User: What is the target, and where does the binder sit on it?

Expert: The target is AzlB, a bacterial protein. The site is a mostly helical patch that mixes hydrophobic side chains, small polar ones and positive charges. All structures and outcomes here are computed, with each substitution's effect inferred from a model's rating of the interface and never measured.

User: The target sequence is: MDISVSLLDKKDLALLRYLQQDGRVSSLKLSQDLDVSPASAWRRLKRLEDEAFIEGYQAVVNRRKVGFGVMAFVRLVCSQHSEAATRDFEDRINANPYVLSCHNITGEADFLLQVVARDLDHYSLFIEKELRKLPGILSINSSISLREVKKTHPLPV

The starting design, a 66-residue minibinder, is: RSLFDILRELVRRFAKDPAARKKYLEVLDEFEAEFEEDGDEDESEMAEFLRFFLEYVAAYEEELRQ

Predicted complex (target, then binder):
């Protein structure tokens, strides 16, 4: 059973699959491959955008070529769970451009961060200046990505 | 004089292949009907339509050259 059966039809799902592979696909190719008129393709695309099934379009940038030689995954264990302390932590993380993602996770750690840095010196400074200075941090467990075996895969709609 | 009337005039004048010309005019008719059914003309929506239509024509013309 499709999770979104009441909101998306088969052609909507095909459109999402197409755009996740190439966000610059031509409107002609969309019309032809989906077997819909150009107006139908446009209306479907607009609805998917307006209803936030498509949250945006972004270039996928090669981090090493633009100078981010280090990628790391950081697990944080926190001593405090007050709403105020958590909000302050999250605000600081959201403001930091070197943190690509942050998840409140299950298990022994409280947060899992994905972090980029230019080199190991930059990464070390990030740990010392940005993470160790946060109140309530009990431990920081850093794992530097050595090889990206699989990059982010499109959602299997 | 609507944007669609202007676009039809341009298609008739500059789309040389008769089958392509017919298809572009049919697409314009279909789009015009969509906007009339909505009962609303939004400048942003018209700009998005124009970009989409011109991209469609450009891709089709490139296929004709090949």

The first round makes p.Glu45Tyr + p.Phe52Ser in the binder. What happens?

Expert: Both lie in helix 3, with no known partners because the starting design cannot be placed reliably on the target. The variant ranks lower. Its placement is just as uncertain, so contacts offer no explanation.

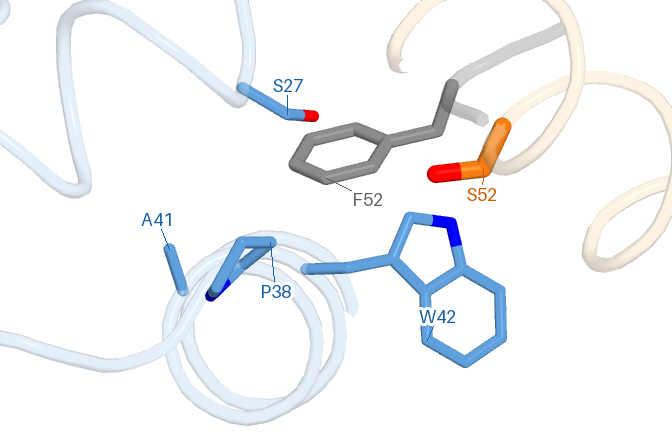
Binder p.Phe52Ser near target Ser27, Pro38, Ala41 and Trp42, with the old side chain gray, the new one orange and target residues blue. Only one of the repeated predictions is pictured each time, with dashes for its possible hydrogen bonds; the discussion ignores those that don't recur across predictions.

User: What about p.Glu34Leu + p.Glu41Tyr, again from the start?

Expert: Glu34 is in helix 2 and Glu41 in the following loop, neither with defined contacts. Predicted affinity increases, and this becomes the running best. The binder now settles into place, with Leu34 against target Trp42 and Arg43, while Tyr41 has no consistent partner. Leucine plausibly suits the tryptophan ring and arginine's hydrocarbon stem, though its effect is not isolated.

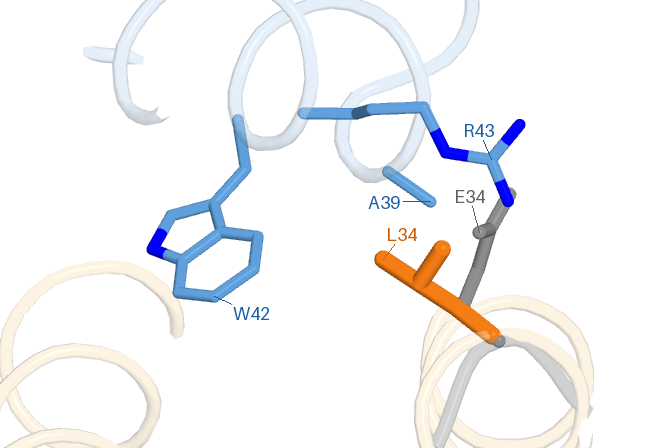
Binder p.Glu34Leu beside target Ala39, Trp42 and Arg43.

User: From there, how does p.Glu37Asp + p.Ala59Phe fare?

Expert: Glu37 in helix 2 forms a salt bridge with target Arg43, and Ala59 in helix 3 rests on target Leu28. The pair is predicted to weaken binding greatly, and the binder loses its defined position. Aspartate may fall short of the arginine, or phenylalanine may be too bulky for alanine's space.

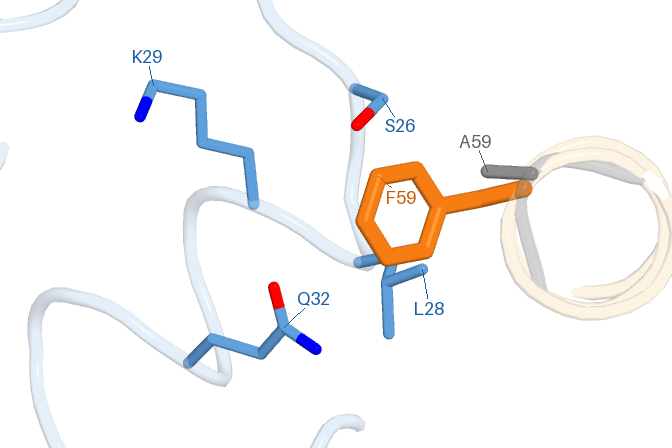
Binder p.Ala59Phe, overlaid on the earlier design's pose, near target Ser26, Leu28, Lys29 and Gln32.

User: And p.Val27His + p.Glu30Asn, both in helix 2?

Expert: Val27 lies against target Pro38, and Glu30 hydrogen-bonds to target Ser37. The predicted effect is negative, with no dependable docking. A polar histidine may be a poor partner for proline's nonpolar ring, and asparagine gives up both length and charge.

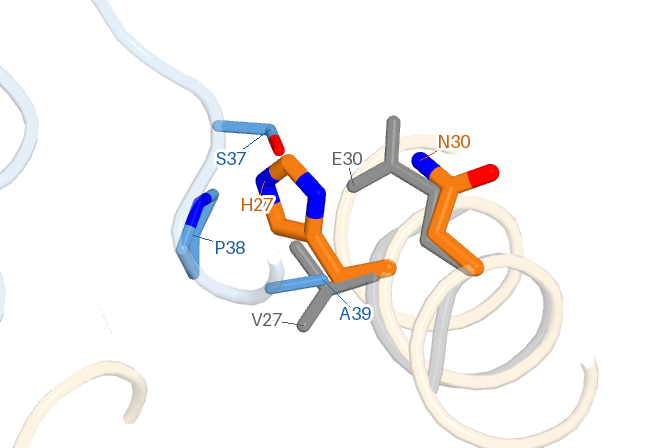
Binder p.Val27His + p.Glu30Asn near target Ser37, Pro38 and Ala39.

User: What does p.Leu34Tyr + p.Tyr56Asn do?

Expert: Leu34 meets target Trp42 and Arg43. Tyr56, in helix 3, covers target Leu28 and Pro38 and has a backbone hydrogen bond with target Ser27. Predicted affinity decreases sharply, and the placement becomes uncertain. Asparagine probably cannot replace the ring's broad surface, while tyrosine may crowd position 34.

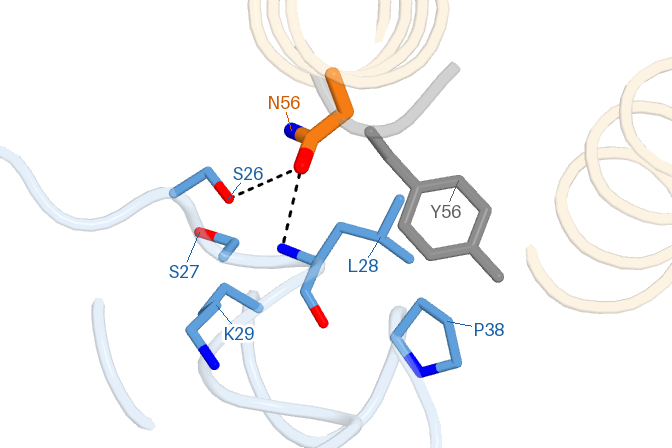
Binder p.Tyr56Asn near target Ser26, Ser27, Leu28, Lys29 and Pro38.

User: How about p.Phe31Ile + p.Tyr41Thr?

Expert: Phe31 in helix 2 spans target Pro38, Ala39 and Trp42, while Tyr41 has no regular contact. The variant is inferior by the score and has no settled position. Isoleucine is hydrophobic but may lack the ring's reach, although the loop change could also contribute.

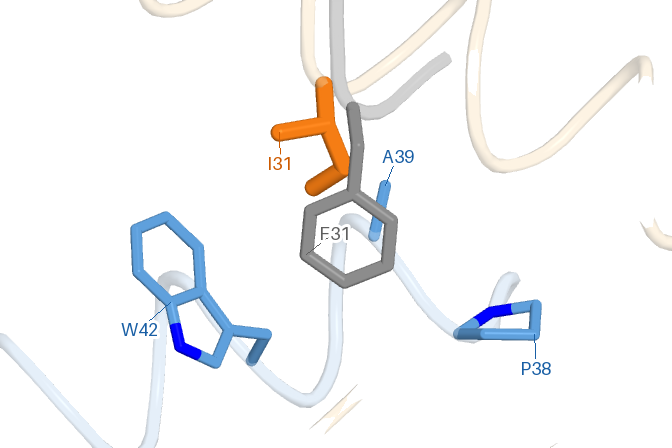
Binder p.Phe31Ile beside target Pro38, Ala39 and Trp42.

User: What comes of p.Phe49Trp + p.Phe52Ala in helix 3?

Expert: Phe49 only grazes target Trp42. Phe52 nestles against target Ser27, Pro38 and Trp42, with a backbone hydrogen bond to that serine. This design ranks lower and cannot be docked reliably. Alanine likely leaves a gap in the middle of the interface, and a larger ring at 49 may not fit.

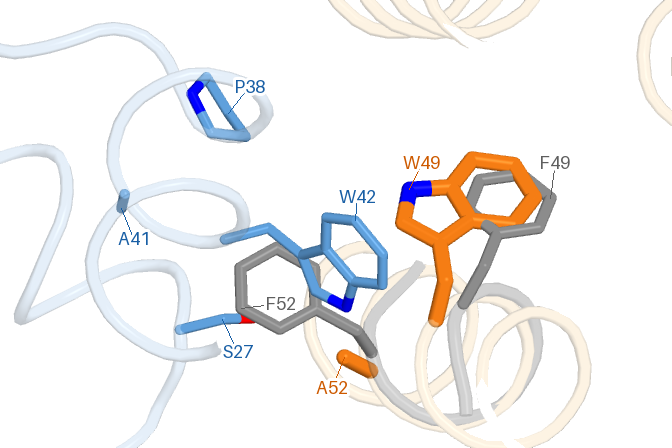
Binder p.Phe49Trp + p.Phe52Ala, overlaid on the earlier design's pose, near target Ser27, Pro38, Ala41 and Trp42.

User: And p.Glu30Arg + p.Leu34Phe?

Expert: Glu30 bonds to target Ser37, and Leu34 leans on target Trp42 and Arg43. The predicted effect is strongly negative, leaving the binder's position unresolved. Arginine brings positive charge toward an already basic patch. Both aromatic replacements at 34 also accompany large losses, hinting at limited room, though neither is tested alone.

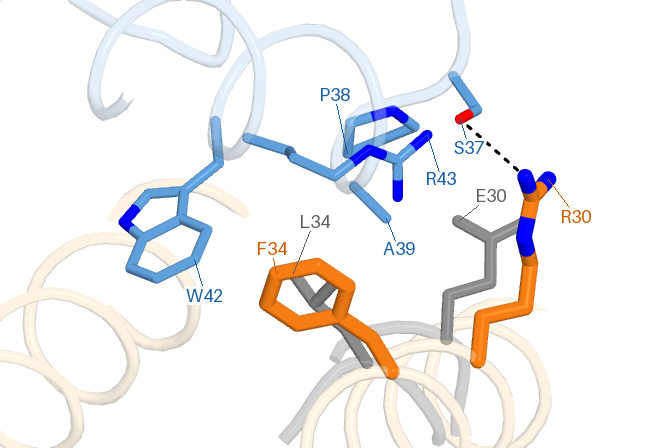
Binder p.Glu30Arg + p.Leu34Phe near target Ser37, Pro38, Ala39, Trp42 and Arg43.

User: What happens with p.Glu48Ser + p.Glu55Asp?

Expert: In helix 3, Glu48 makes a salt bridge with target Lys46, and Glu55 just brushes target Ser27. Predicted affinity increases greatly, giving a new running best. Ser48 hydrogen-bonds to target Trp42 and touches both it and Lys46. Asp55 hydrogen-bonds to the side chain and backbone of target Ser27. Binder Phe49 now rests on the tryptophan, and Phe52 extends to target Ala41 and Leu45. Together, the shorter side chains seem to let the helix sit closer, outweighing the lost salt bridge.

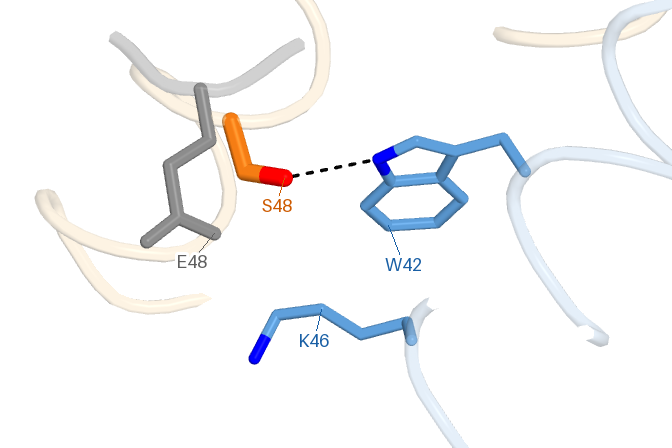
Binder p.Glu48Ser beside target Trp42 and Lys46.

User: Building on that, what about p.Ser48Tyr + p.Tyr56Met?

Expert: Ser48 has its hydrogen bond to target Trp42 and its contact with Lys46, while Tyr56 lies across target Ser27, Leu28 and Pro38. The variant ranks far lower, and no trustworthy placement remains. Tyrosine at 48 may wedge the surfaces apart, and methionine at 56 lacks the flat ring.

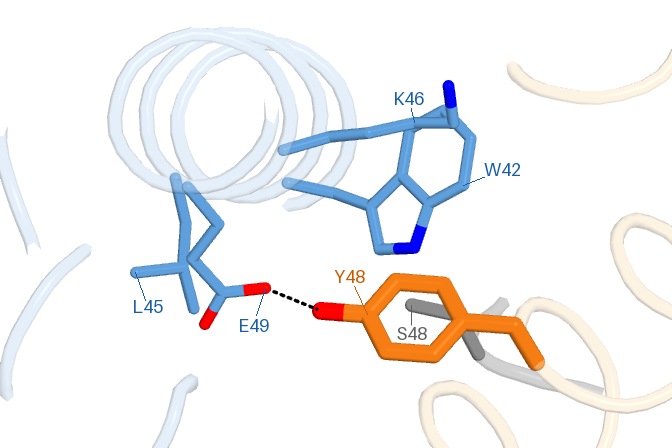
Binder p.Ser48Tyr near target Trp42, Leu45, Lys46 and Glu49.

User: How does p.Glu45Asp + p.Phe49Met compare?

Expert: Both are in helix 3, where Glu45 skims target Trp42 and Lys46, and Phe49 contacts that tryptophan. The pair is predicted to strengthen binding and joins the running best. Asp45 sits against both target residues and forms a salt bridge with Lys46, while Met49 keeps the tryptophan contact. Binder Tyr41 also reaches the lysine, though binder Asp38 loses a salt bridge to target Arg43. The shorter acid may position its charge better, and flexible methionine may adapt to the ring.

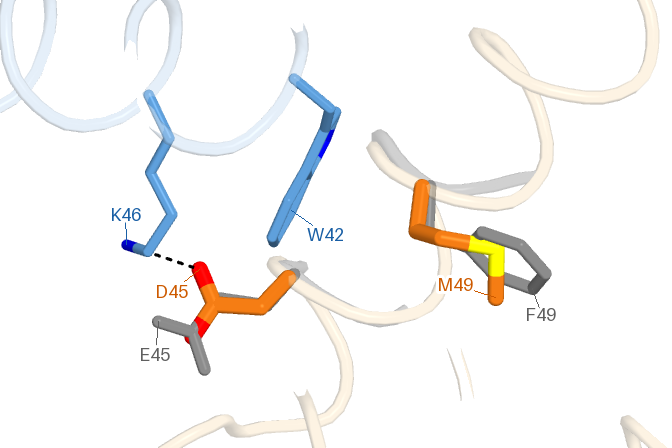
Binder p.Glu45Asp + p.Phe49Met beside target Trp42 and Lys46.

User: And p.Lys23Arg + p.Asp38Glu?

Expert: Neither Lys23 in helix 2 nor Asp38 in the loop has a steady partner. Predicted affinity is essentially unchanged, so the running best stays. Arg23 lightly touches target Pro38, and Glu38 lies against target Arg43 in a salt bridge. Such an exposed charge pair may add little because water competes for it.

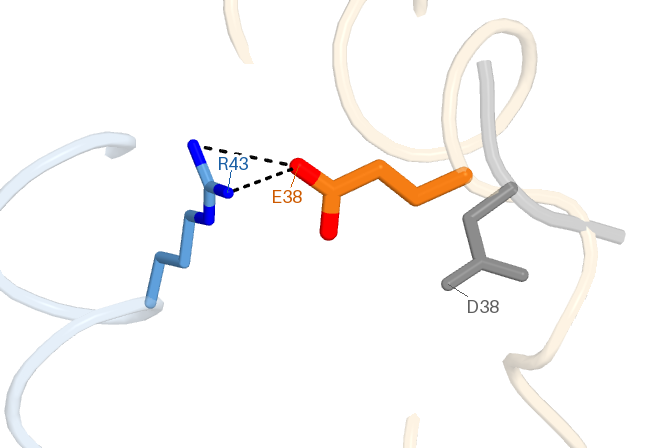
Binder p.Asp38Glu beside target Arg43.

User: What does p.Phe35Leu + p.Phe52Leu do?

Expert: Phe35 in helix 2 touches target Trp42, and Phe52 contacts target Ser27, Pro38, Ala41, Trp42 and Leu45. The result is far inferior by the score. Leu35 loses the tryptophan, and Leu52 keeps the backbone hydrogen bond but no longer reaches Ala41 or Leu45. Binder Tyr56 gains a backbone hydrogen bond with target Ser27, but binder Phe31 slips off target Pro38 and Asp55 fits less closely against the serine. Leucine apparently underfills one or both positions.

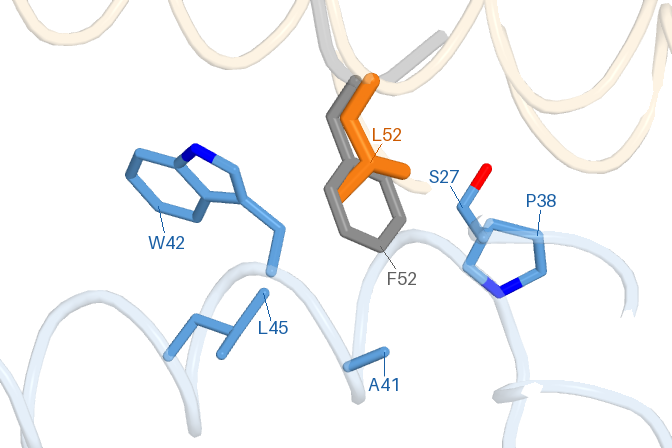
Binder p.Phe52Leu near target Ser27, Pro38, Ala41, Trp42 and Leu45.

User: How about p.Glu9Ile + p.Phe35Val?

Expert: Glu9, in helix 1, has no target partner, and Phe35 rests on target Trp42. The design ranks about level and is not kept. Neither new residue holds a contact, while binder Asp38 regains its salt bridge to target Arg43. The ring at 35 looks dispensable, which points to position 52 as the likelier cause of the previous round's loss.

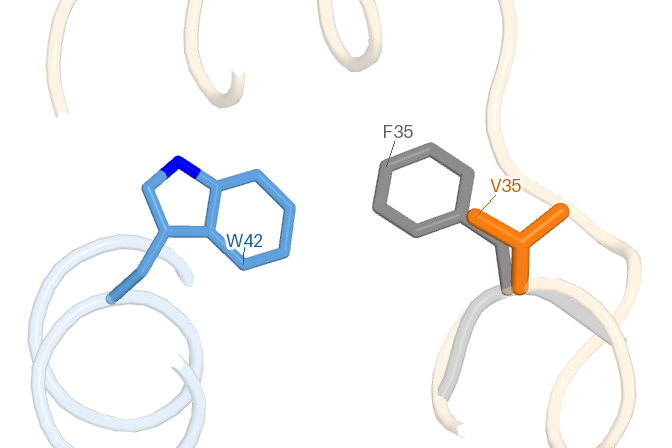
Binder p.Phe35Val near target Trp42.

User: And p.Asp42Ser + p.Ser44Ala?

Expert: Binder Asp42 in the loop and Ser44 in helix 3 have no lasting contact with the target. The predicted effect is neutral, and the running best stands. Their replacements also stay clear of the target, which probably explains the tolerance.

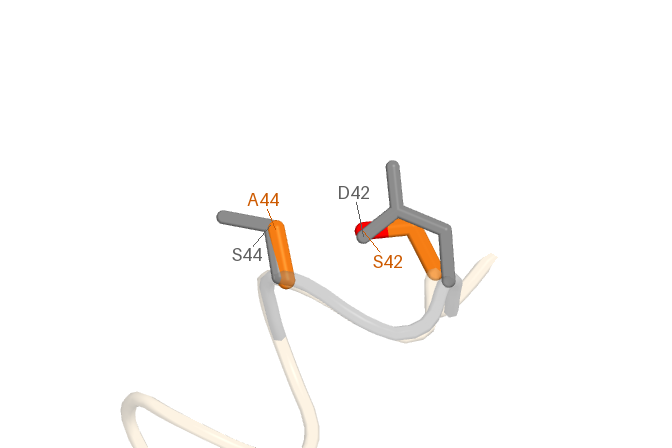
Binder p.Asp42Ser + p.Ser44Ala, with no target residue near enough to draw.

User: What comes of p.Glu30Asp + p.Phe35Val?

Expert: Glu30 hydrogen-bonds to target Ser37 and touches Ala39, and Phe35 meets target Trp42. Predicted affinity holds about steady, so the pair is not carried forward. Asp30 only brushes its partners, and Val35 is out of contact. Binder Asp38 again pairs with target Arg43, and Phe52 adds target Leu30. Either the hydrogen bond to Ser37 matters little or these gains offset its loss.

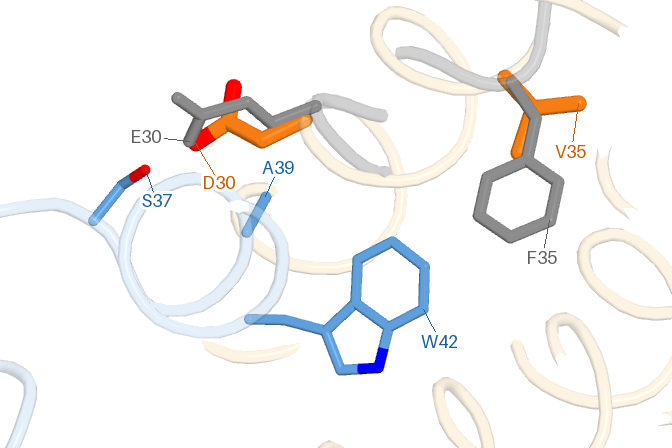
Binder p.Glu30Asp + p.Phe35Val near target Ser37, Ala39 and Trp42.

User: Which design is best overall?

Expert: The one carrying p.Glu34Leu + p.Glu41Tyr + p.Glu45Asp + p.Glu48Ser + p.Phe49Met + p.Glu55Asp. It ranks far higher than the start and has a confidently predicted interface.

Its sequence is: RSLFDILRELVRRFAKDPAARKKYLEVLDEFEALFEEDGDYDESDMASMLRFFLDYVAAYEEELRQ

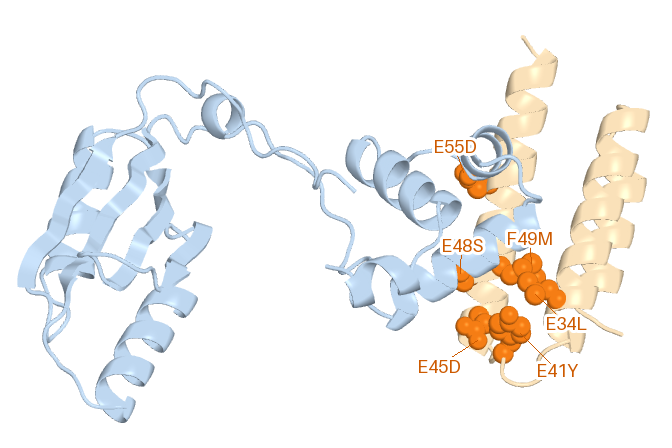
The final complex, with the target pale blue, the binder pale orange and side chains that differ from the start as orange spheres.

User: What does this target want from a binder?

Expert: The predictions favor a hydrophobic face on helices 2 and 3 that covers target Trp42, Pro38 and Leu28. Binder Phe31, Leu34, Tyr41 and Met49 surround the tryptophan, Val27 meets the proline, and Phe52 bridges the two. Binder Tyr56 links the proline to the leucine, which Ala59, Tyr60 and Glu63 also touch.

Around that core, they favor short polar side chains on the binder: Ser48 bonding to target Trp42, Asp55 to target Ser27 and Asp45 to target Lys46. Position 30 accepts either acid, and positions 9, 23, 35, 38, 42 and 44 tolerate the changes tried.

They disfavor removing the rings at binder positions 31, 52 and 56, adding rings at 34, 48 or 59, and placing histidine at 27 or arginine at 30. Since every substitution comes paired with another, these preferences for individual positions remain inferences.